A helical glutamate, with a lysine beside it and an arginine one turn away, marks this site on a bacterial thiamine-binding protein domain-containing protein. The binder is an antibody Fv. Every structure and every effect on binding described here is computed, not measured.

Target sequence: MSAVLDFSIFPLDKGVSLSAYVARAIRIVKESGLPYVFSPMSTSVEGEWDEVLALVTRCKDELAKDCDRIHVAIRVDWRDGPGGRLSAKVKSVEEKL

Starting Fv: VH: EVQLQQSGPELVKPGASVKMSCKASGYTFTKFLMHWVKQKPGQGLEWIGYIDPADGYTKYNEKFKGKATLTSDKSSSTAYMELSSLTSEDSAVYYCARNGPSMYWGQGTLVTVSA VL: DIVMTQSPATLSVTPGDRVSLSCRASQSVSNYLHWYRQKSHESPRLLIKYASQSLSGIPSRFSGSGSGSDFTLSINSVEPEDVGVYYCQNSYSYPYTFGSGTKLEIK

Numbering runs sequentially along each chain and follows no antibody scheme. H: and L: mark the binder's heavy and light chains, and residues without a prefix belong to the target.

In the starting model, that glutamate, Glu31, is surrounded by H:Leu33, H:Tyr50 and L:Tyr94. H:Asp52 forms salt bridges with Arg27 and Lys30, and H:Asp55 also pairs with Arg27. H:Pro101 rests on Pro35 in a target loop, while the light chain reaches the helix bearing Glu51 and Arg58. This design is the initial running best, and each candidate is built on the running best of the moment and compared with it.

The first candidate, H:Met103 to Glu in CDR-H3, is predicted to be neutral. Neither side chain keeps in touch with the target, and the loss of the nearby H:Pro101 contact with Pro35 carries no evident cost. The substitution is not kept.

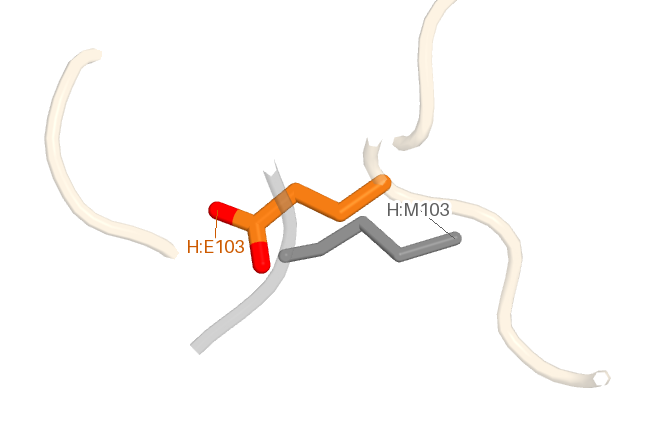
H:Met103 to Glu, with the old side chain gray and the new one orange; target residues, blue in these close-ups, are too distant to appear here. Here and below, any dashes link polar atoms that lie close in one sampled model; only those that persist from model to model count as bonds in the text.

H:Leu33 to Phe, in CDR-H1, is predicted to be strongly deleterious. Leucine lies against Lys30 and Glu31, whereas the phenylalanine variant cannot be placed reliably on the target. The ring may be too large for that space, and leucine stays.

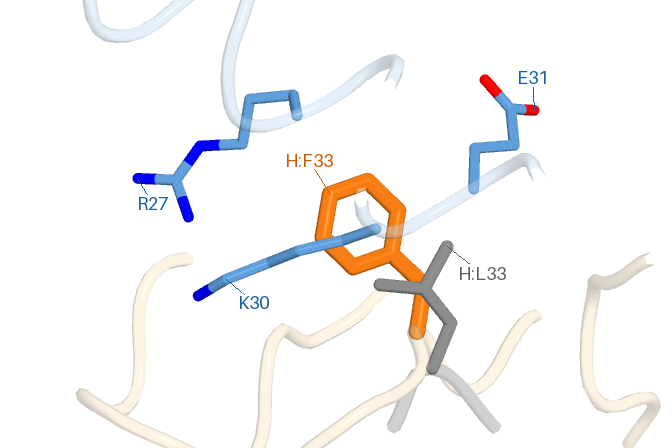
H:Leu33 to Phe, shown with Arg27, Lys30 and Glu31.

For H:Tyr50 to Thr in CDR-H2, the prediction is neutral. Tyrosine leans on Arg27 and Glu31 and hydrogen-bonds to the latter, while the shorter threonine makes no lasting contact. Some light-chain contacts with Glu51 and Arg58 also disappear. The contacts do not explain why these losses are tolerated, and the running best is unchanged.

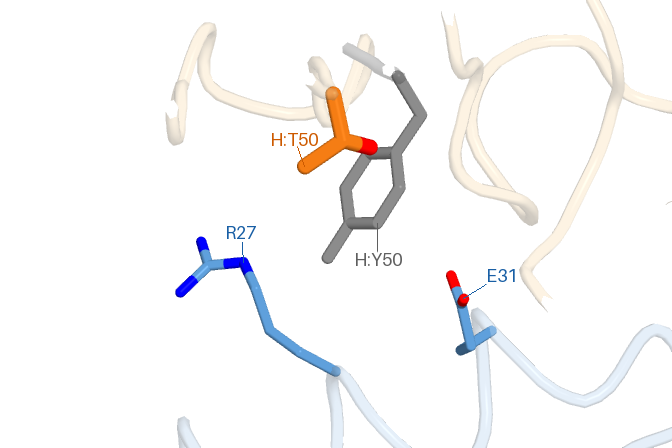
H:Tyr50 to Thr, beside Arg27 and Glu31.

Changing H:Asp52 to Tyr in CDR-H2 has a strongly deleterious predicted effect. The aspartate pairs with both Arg27 and Lys30, and with tyrosine no dependable pose emerges. A bulky, uncharged ring is probably a poor replacement for a compact carboxylate at this basic patch, and it is dropped.

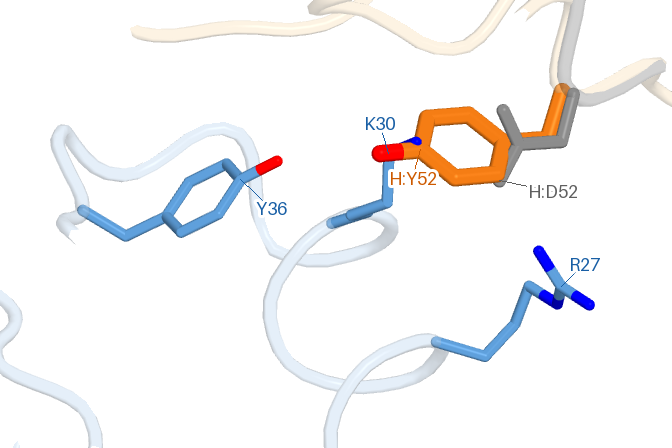
H:Asp52 to Tyr, with the variant overlaid on the earlier pose near Arg27, Lys30 and Tyr36.

H:Lys31 to Trp in CDR-H1 is predicted to be deleterious. Lysine lies against Tyr36, but the tryptophan variant's placement is uncertain. A rigid indole may fit less easily here than a flexible chain. The starting design remains the running best.

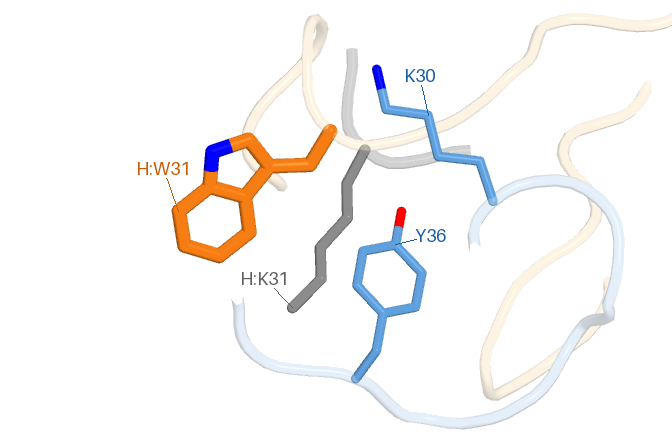
H:Lys31 to Trp, near Lys30 and Tyr36.

Combining H:Tyr50 to Thr with L:Ser30 to Arg in CDR-L1 gives a neutral prediction. Threonine again gives up Arg27 and Glu31, while arginine forms a salt bridge with Asp61 where serine had no stable partner. The pose shifts: H:Phe32 meets Lys30 and Tyr36, H:His35 bonds to Glu31, and contacts with Pro35, Glu51 and Arg58 are lost. Gains and losses may cancel, and neither substitution is kept.

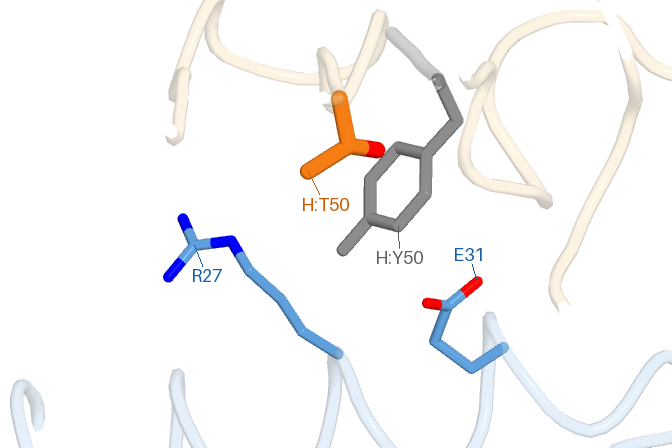
H:Tyr50 to Thr in the paired candidate, with Arg27 and Glu31.

L:Asn31 to Ile, in CDR-L1, is predicted to be beneficial. Asparagine has no persistent contact and isoleucine only grazes Glu51, so the contacts explain little. One possibility is that a nonpolar side chain sheds water more easily beside the helix. This candidate becomes the running best.

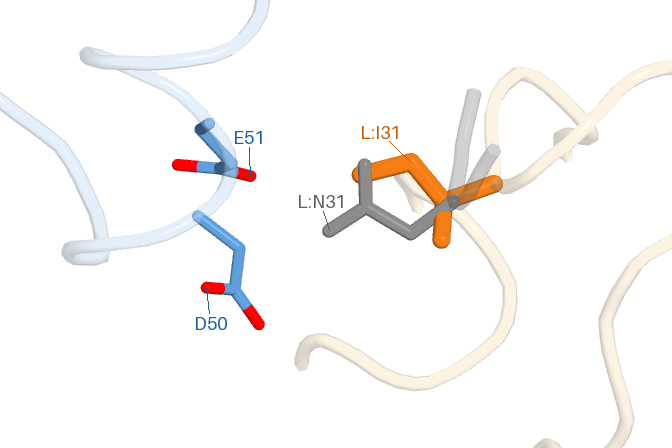
L:Asn31 to Ile, next to Asp50 and Glu51.

In CDR-L3, L:Tyr92 to Phe is predicted to be neutral. The hydrogen bond to Arg58 comes from this residue's backbone and survives removal of the hydroxyl. L:Ile31 settles against Glu51 as L:Gln53 loses its packing there. Tyrosine is retained.

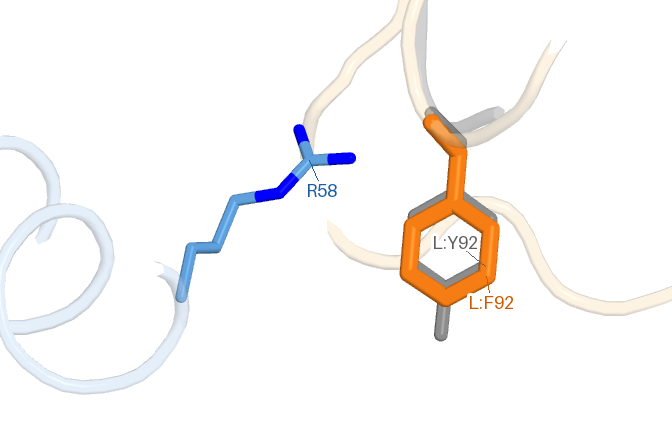
L:Tyr92 to Phe, beside Arg58.

The prediction for H:Leu33 to Ser is deleterious. Serine trades leucine's packing against Lys30 and Glu31 for a hydrogen bond to Glu31. H:His35 also bonds to that glutamate and the light chain gains some packing, but H:Tyr50 and L:Tyr94 lose their bonds to it and H:Pro101 leaves Pro35. The new polar contacts apparently cannot replace leucine's fit, so serine is set aside.

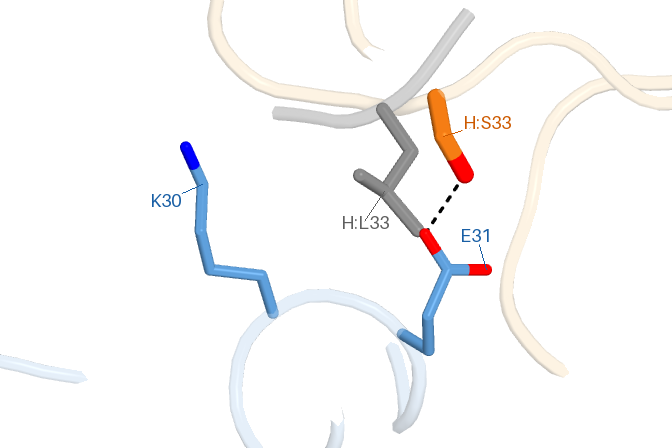
H:Leu33 to Ser, with Lys30 and Glu31.

H:Pro101 to Asp in CDR-H3 is predicted to be deleterious. Proline sits against Pro35, whereas aspartate finds no regular partner, and H:Asn99 loses its hydrogen bond to the Lys30 backbone. Proline may both supply a nonpolar surface and hold the loop in shape, and it stays.

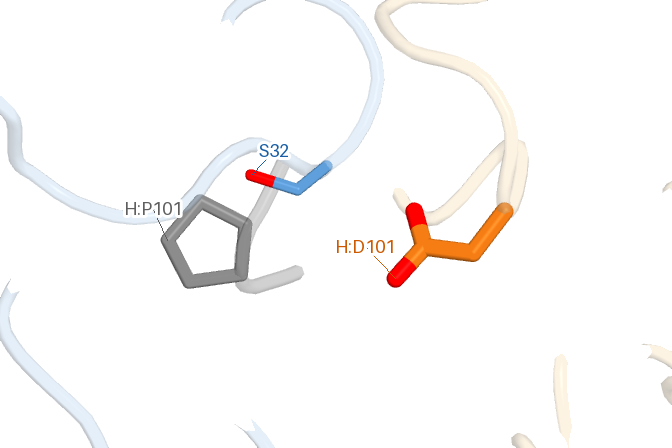
H:Pro101 to Asp near Ser32, with the earlier binder overlaid on the new pose.

Together, H:Leu33 to Asn and L:Tyr92 to Phe are predicted to be strongly deleterious. Asparagine touches and hydrogen-bonds to Glu31 but lacks leucine's contact with Lys30, while phenylalanine keeps the backbone bond to Arg58. H:Asn99, H:Pro101 and L:Gln53 lose their holds on Lys30, Pro35 and Glu48, respectively. Since the phenylalanine is neutral alone, asparagine is the likelier cause. Neither is kept.

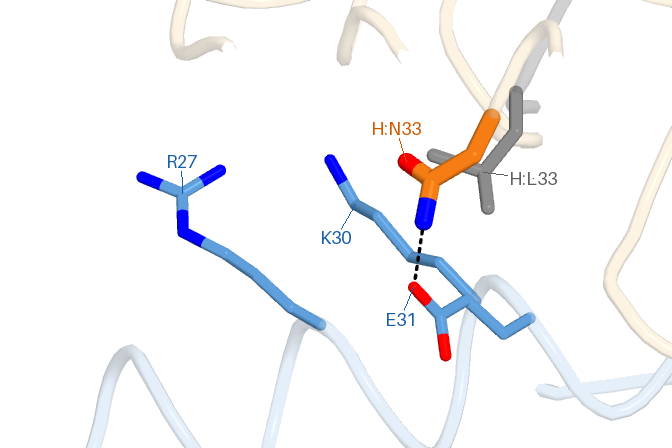
H:Leu33 to Asn, among Arg27, Lys30 and Glu31.

Pairing H:Tyr50 to Ser with H:Pro101 to Glu has a deleterious predicted effect. Serine loses tyrosine's contacts with Glu31, though glutamate still lies against Pro35. New contacts form elsewhere with Gly33, Glu51 and Arg58, while bonds to the Lys30 and Ser32 backbones and packing against Glu48 vanish. The H:Asn99 bond to Lys30 thus goes with either proline replacement, but the effects of this pair cannot be separated. The running best stands.

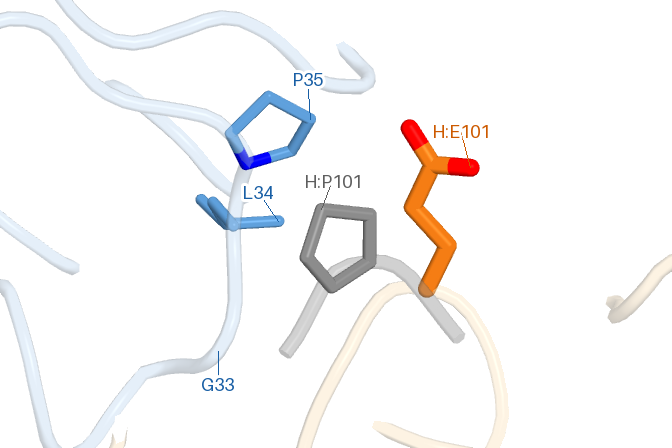
H:Pro101 to Glu, beside Gly33, Leu34 and Pro35.

A candidate carrying H:Lys31 to Gln and, in CDR-L2, L:Gln53 to Thr is predicted to be beneficial. H:Gln31 only brushes Tyr36, as lysine does in the running best. L:Gln53 lies across Glu48 and Glu51, whereas threonine concentrates on Glu51, touching it and forming a hydrogen bond. L:Ile31 also closes onto Glu51. A short hydroxyl side chain plausibly suits that carboxylate, but neither substitution is tested alone. Both enter the running best.

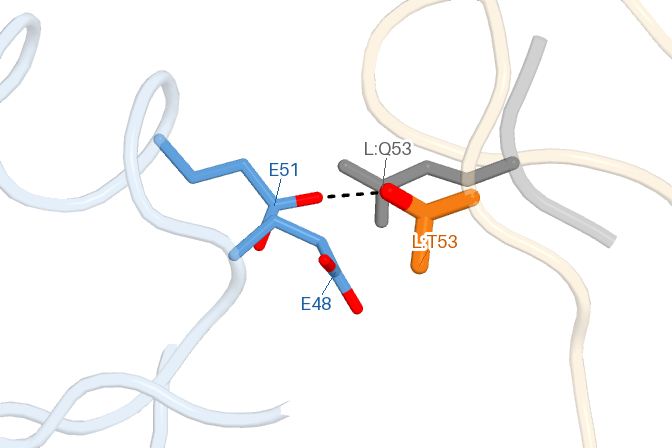
L:Gln53 to Thr, with Glu48 and Glu51.

For L:Tyr32 to Phe in CDR-L1, the predicted effect is beneficial. The ring stays against Ala54 and Arg58 but gives up its hydrogen bond to the Ala54 backbone. L:Tyr92 now leans on Arg58 and bonds to Asp61, and L:Tyr96 bonds to Glu31, although the L:Ser91 backbone releases Arg58. Removing the hydroxyl may let the light chain seat more comfortably. The substitution is carried forward.

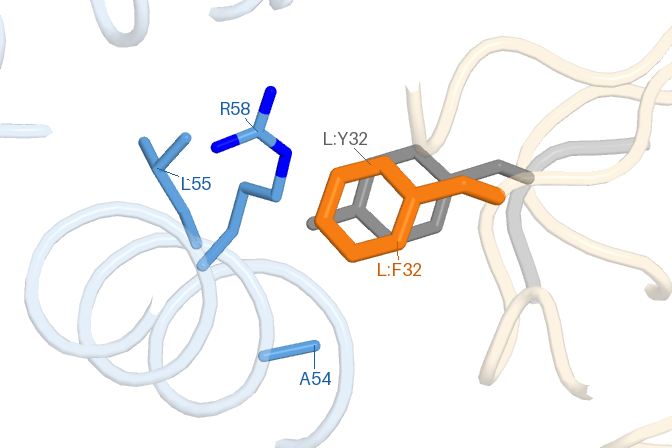
L:Tyr32 to Phe, facing Ala54, Leu55 and Arg58.

L:Phe32 to Tyr, combined with L:Tyr96 to Leu in CDR-L3, is predicted to be deleterious. The bond to the Ala54 backbone returns and L:Tyr92 loses Asp61. Leucine cannot reproduce tyrosine's hydrogen bond to Glu31, although H:Lys59 gains a salt bridge there. The reversion alone could account for a decline, leaving the leucine's share unclear. Both are discarded.

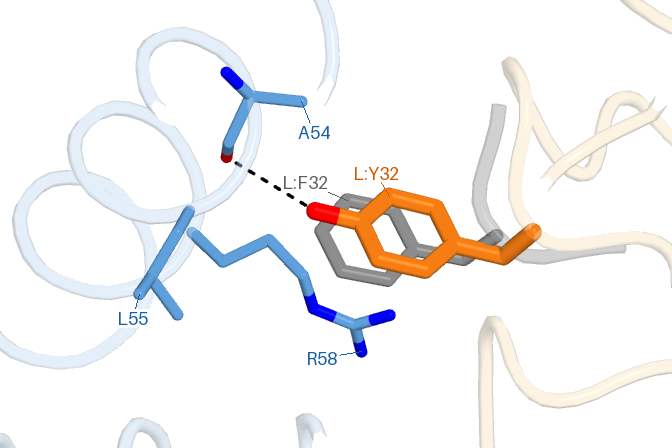
L:Phe32 to Tyr, facing Ala54, Leu55 and Arg58.

H:Tyr57 to Gln in CDR-H2 is predicted to be neutral. Glutamine preserves tyrosine's packing against Arg27 and adds a hydrogen bond, perhaps offset by H:Leu33 slipping off Lys30. The running best keeps its tyrosine.

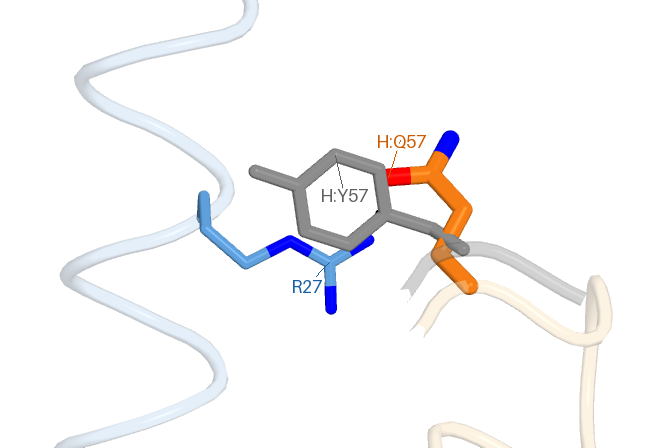
H:Tyr57 to Gln, beside Arg27.

The best design overall carries H:Lys31 to Gln, L:Asn31 to Ile, L:Tyr32 to Phe and L:Gln53 to Thr. It is predicted to be a large improvement on the start, and its interface is modelled with confidence.

Final Fv: VH: EVQLQQSGPELVKPGASVKMSCKASGYTFTQFLMHWVKQKPGQGLEWIGYIDPADGYTKYNEKFKGKATLTSDKSSSTAYMELSSLTSEDSAVYYCARNGPSMYWGQGTLVTVSA VL: DIVMTQSPATLSVTPGDRVSLSCRASQSVSIFLHWYRQKSHESPRLLIKYASTSLSGIPSRFSGSGSGSDFTLSINSVEPEDVGVYYCQNSYSYPYTFGSGTKLEIK

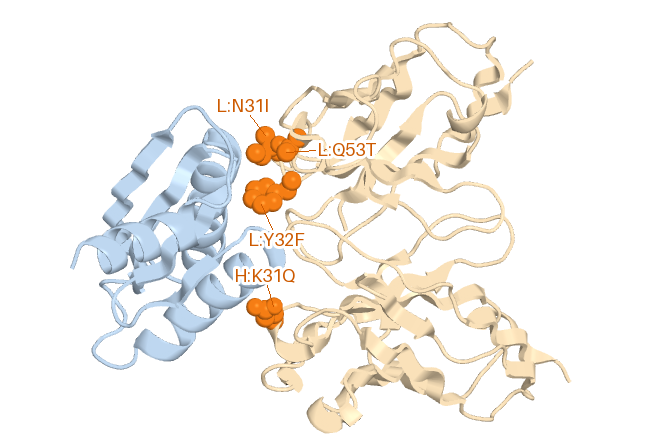
The final complex, with the target pale blue, the binder pale orange and the side chains that differ from the start as orange spheres.

Around Arg27, Lys30 and Glu31, the predictions favor complementary charge and closely fitted packing. H:Asp52 and H:Asp55 meet the basic residues, although only the former is tested. H:Leu33 appears to need its medium-sized aliphatic side chain, and H:Pro101 is preferred opposite Pro35. H:Tyr50, L:Tyr94 and L:Tyr96 offer hydrogen bonds to Glu31. There is some latitude here, since H:Tyr50 tolerates threonine and H:Tyr57 tolerates glutamine.

Along the helix from Asp50 to Asp61, the predictions favor nonpolar light-chain surfaces: L:Ile31 against Asp50, Glu51 and Ala54, and L:Phe32 against Ala54 and Arg58. L:Thr53 supplies a small hydrogen-bonding partner for Glu51, though its predicted benefit is seen only alongside H:Gln31. The predictions argue against large aromatics in place of H:Lys31, H:Leu33 or H:Asp52, small polar residues in place of H:Leu33, and acidic residues in place of H:Pro101. An added hydrogen bond or salt bridge is no assurance of better predicted binding when neighbouring contacts are lost with it.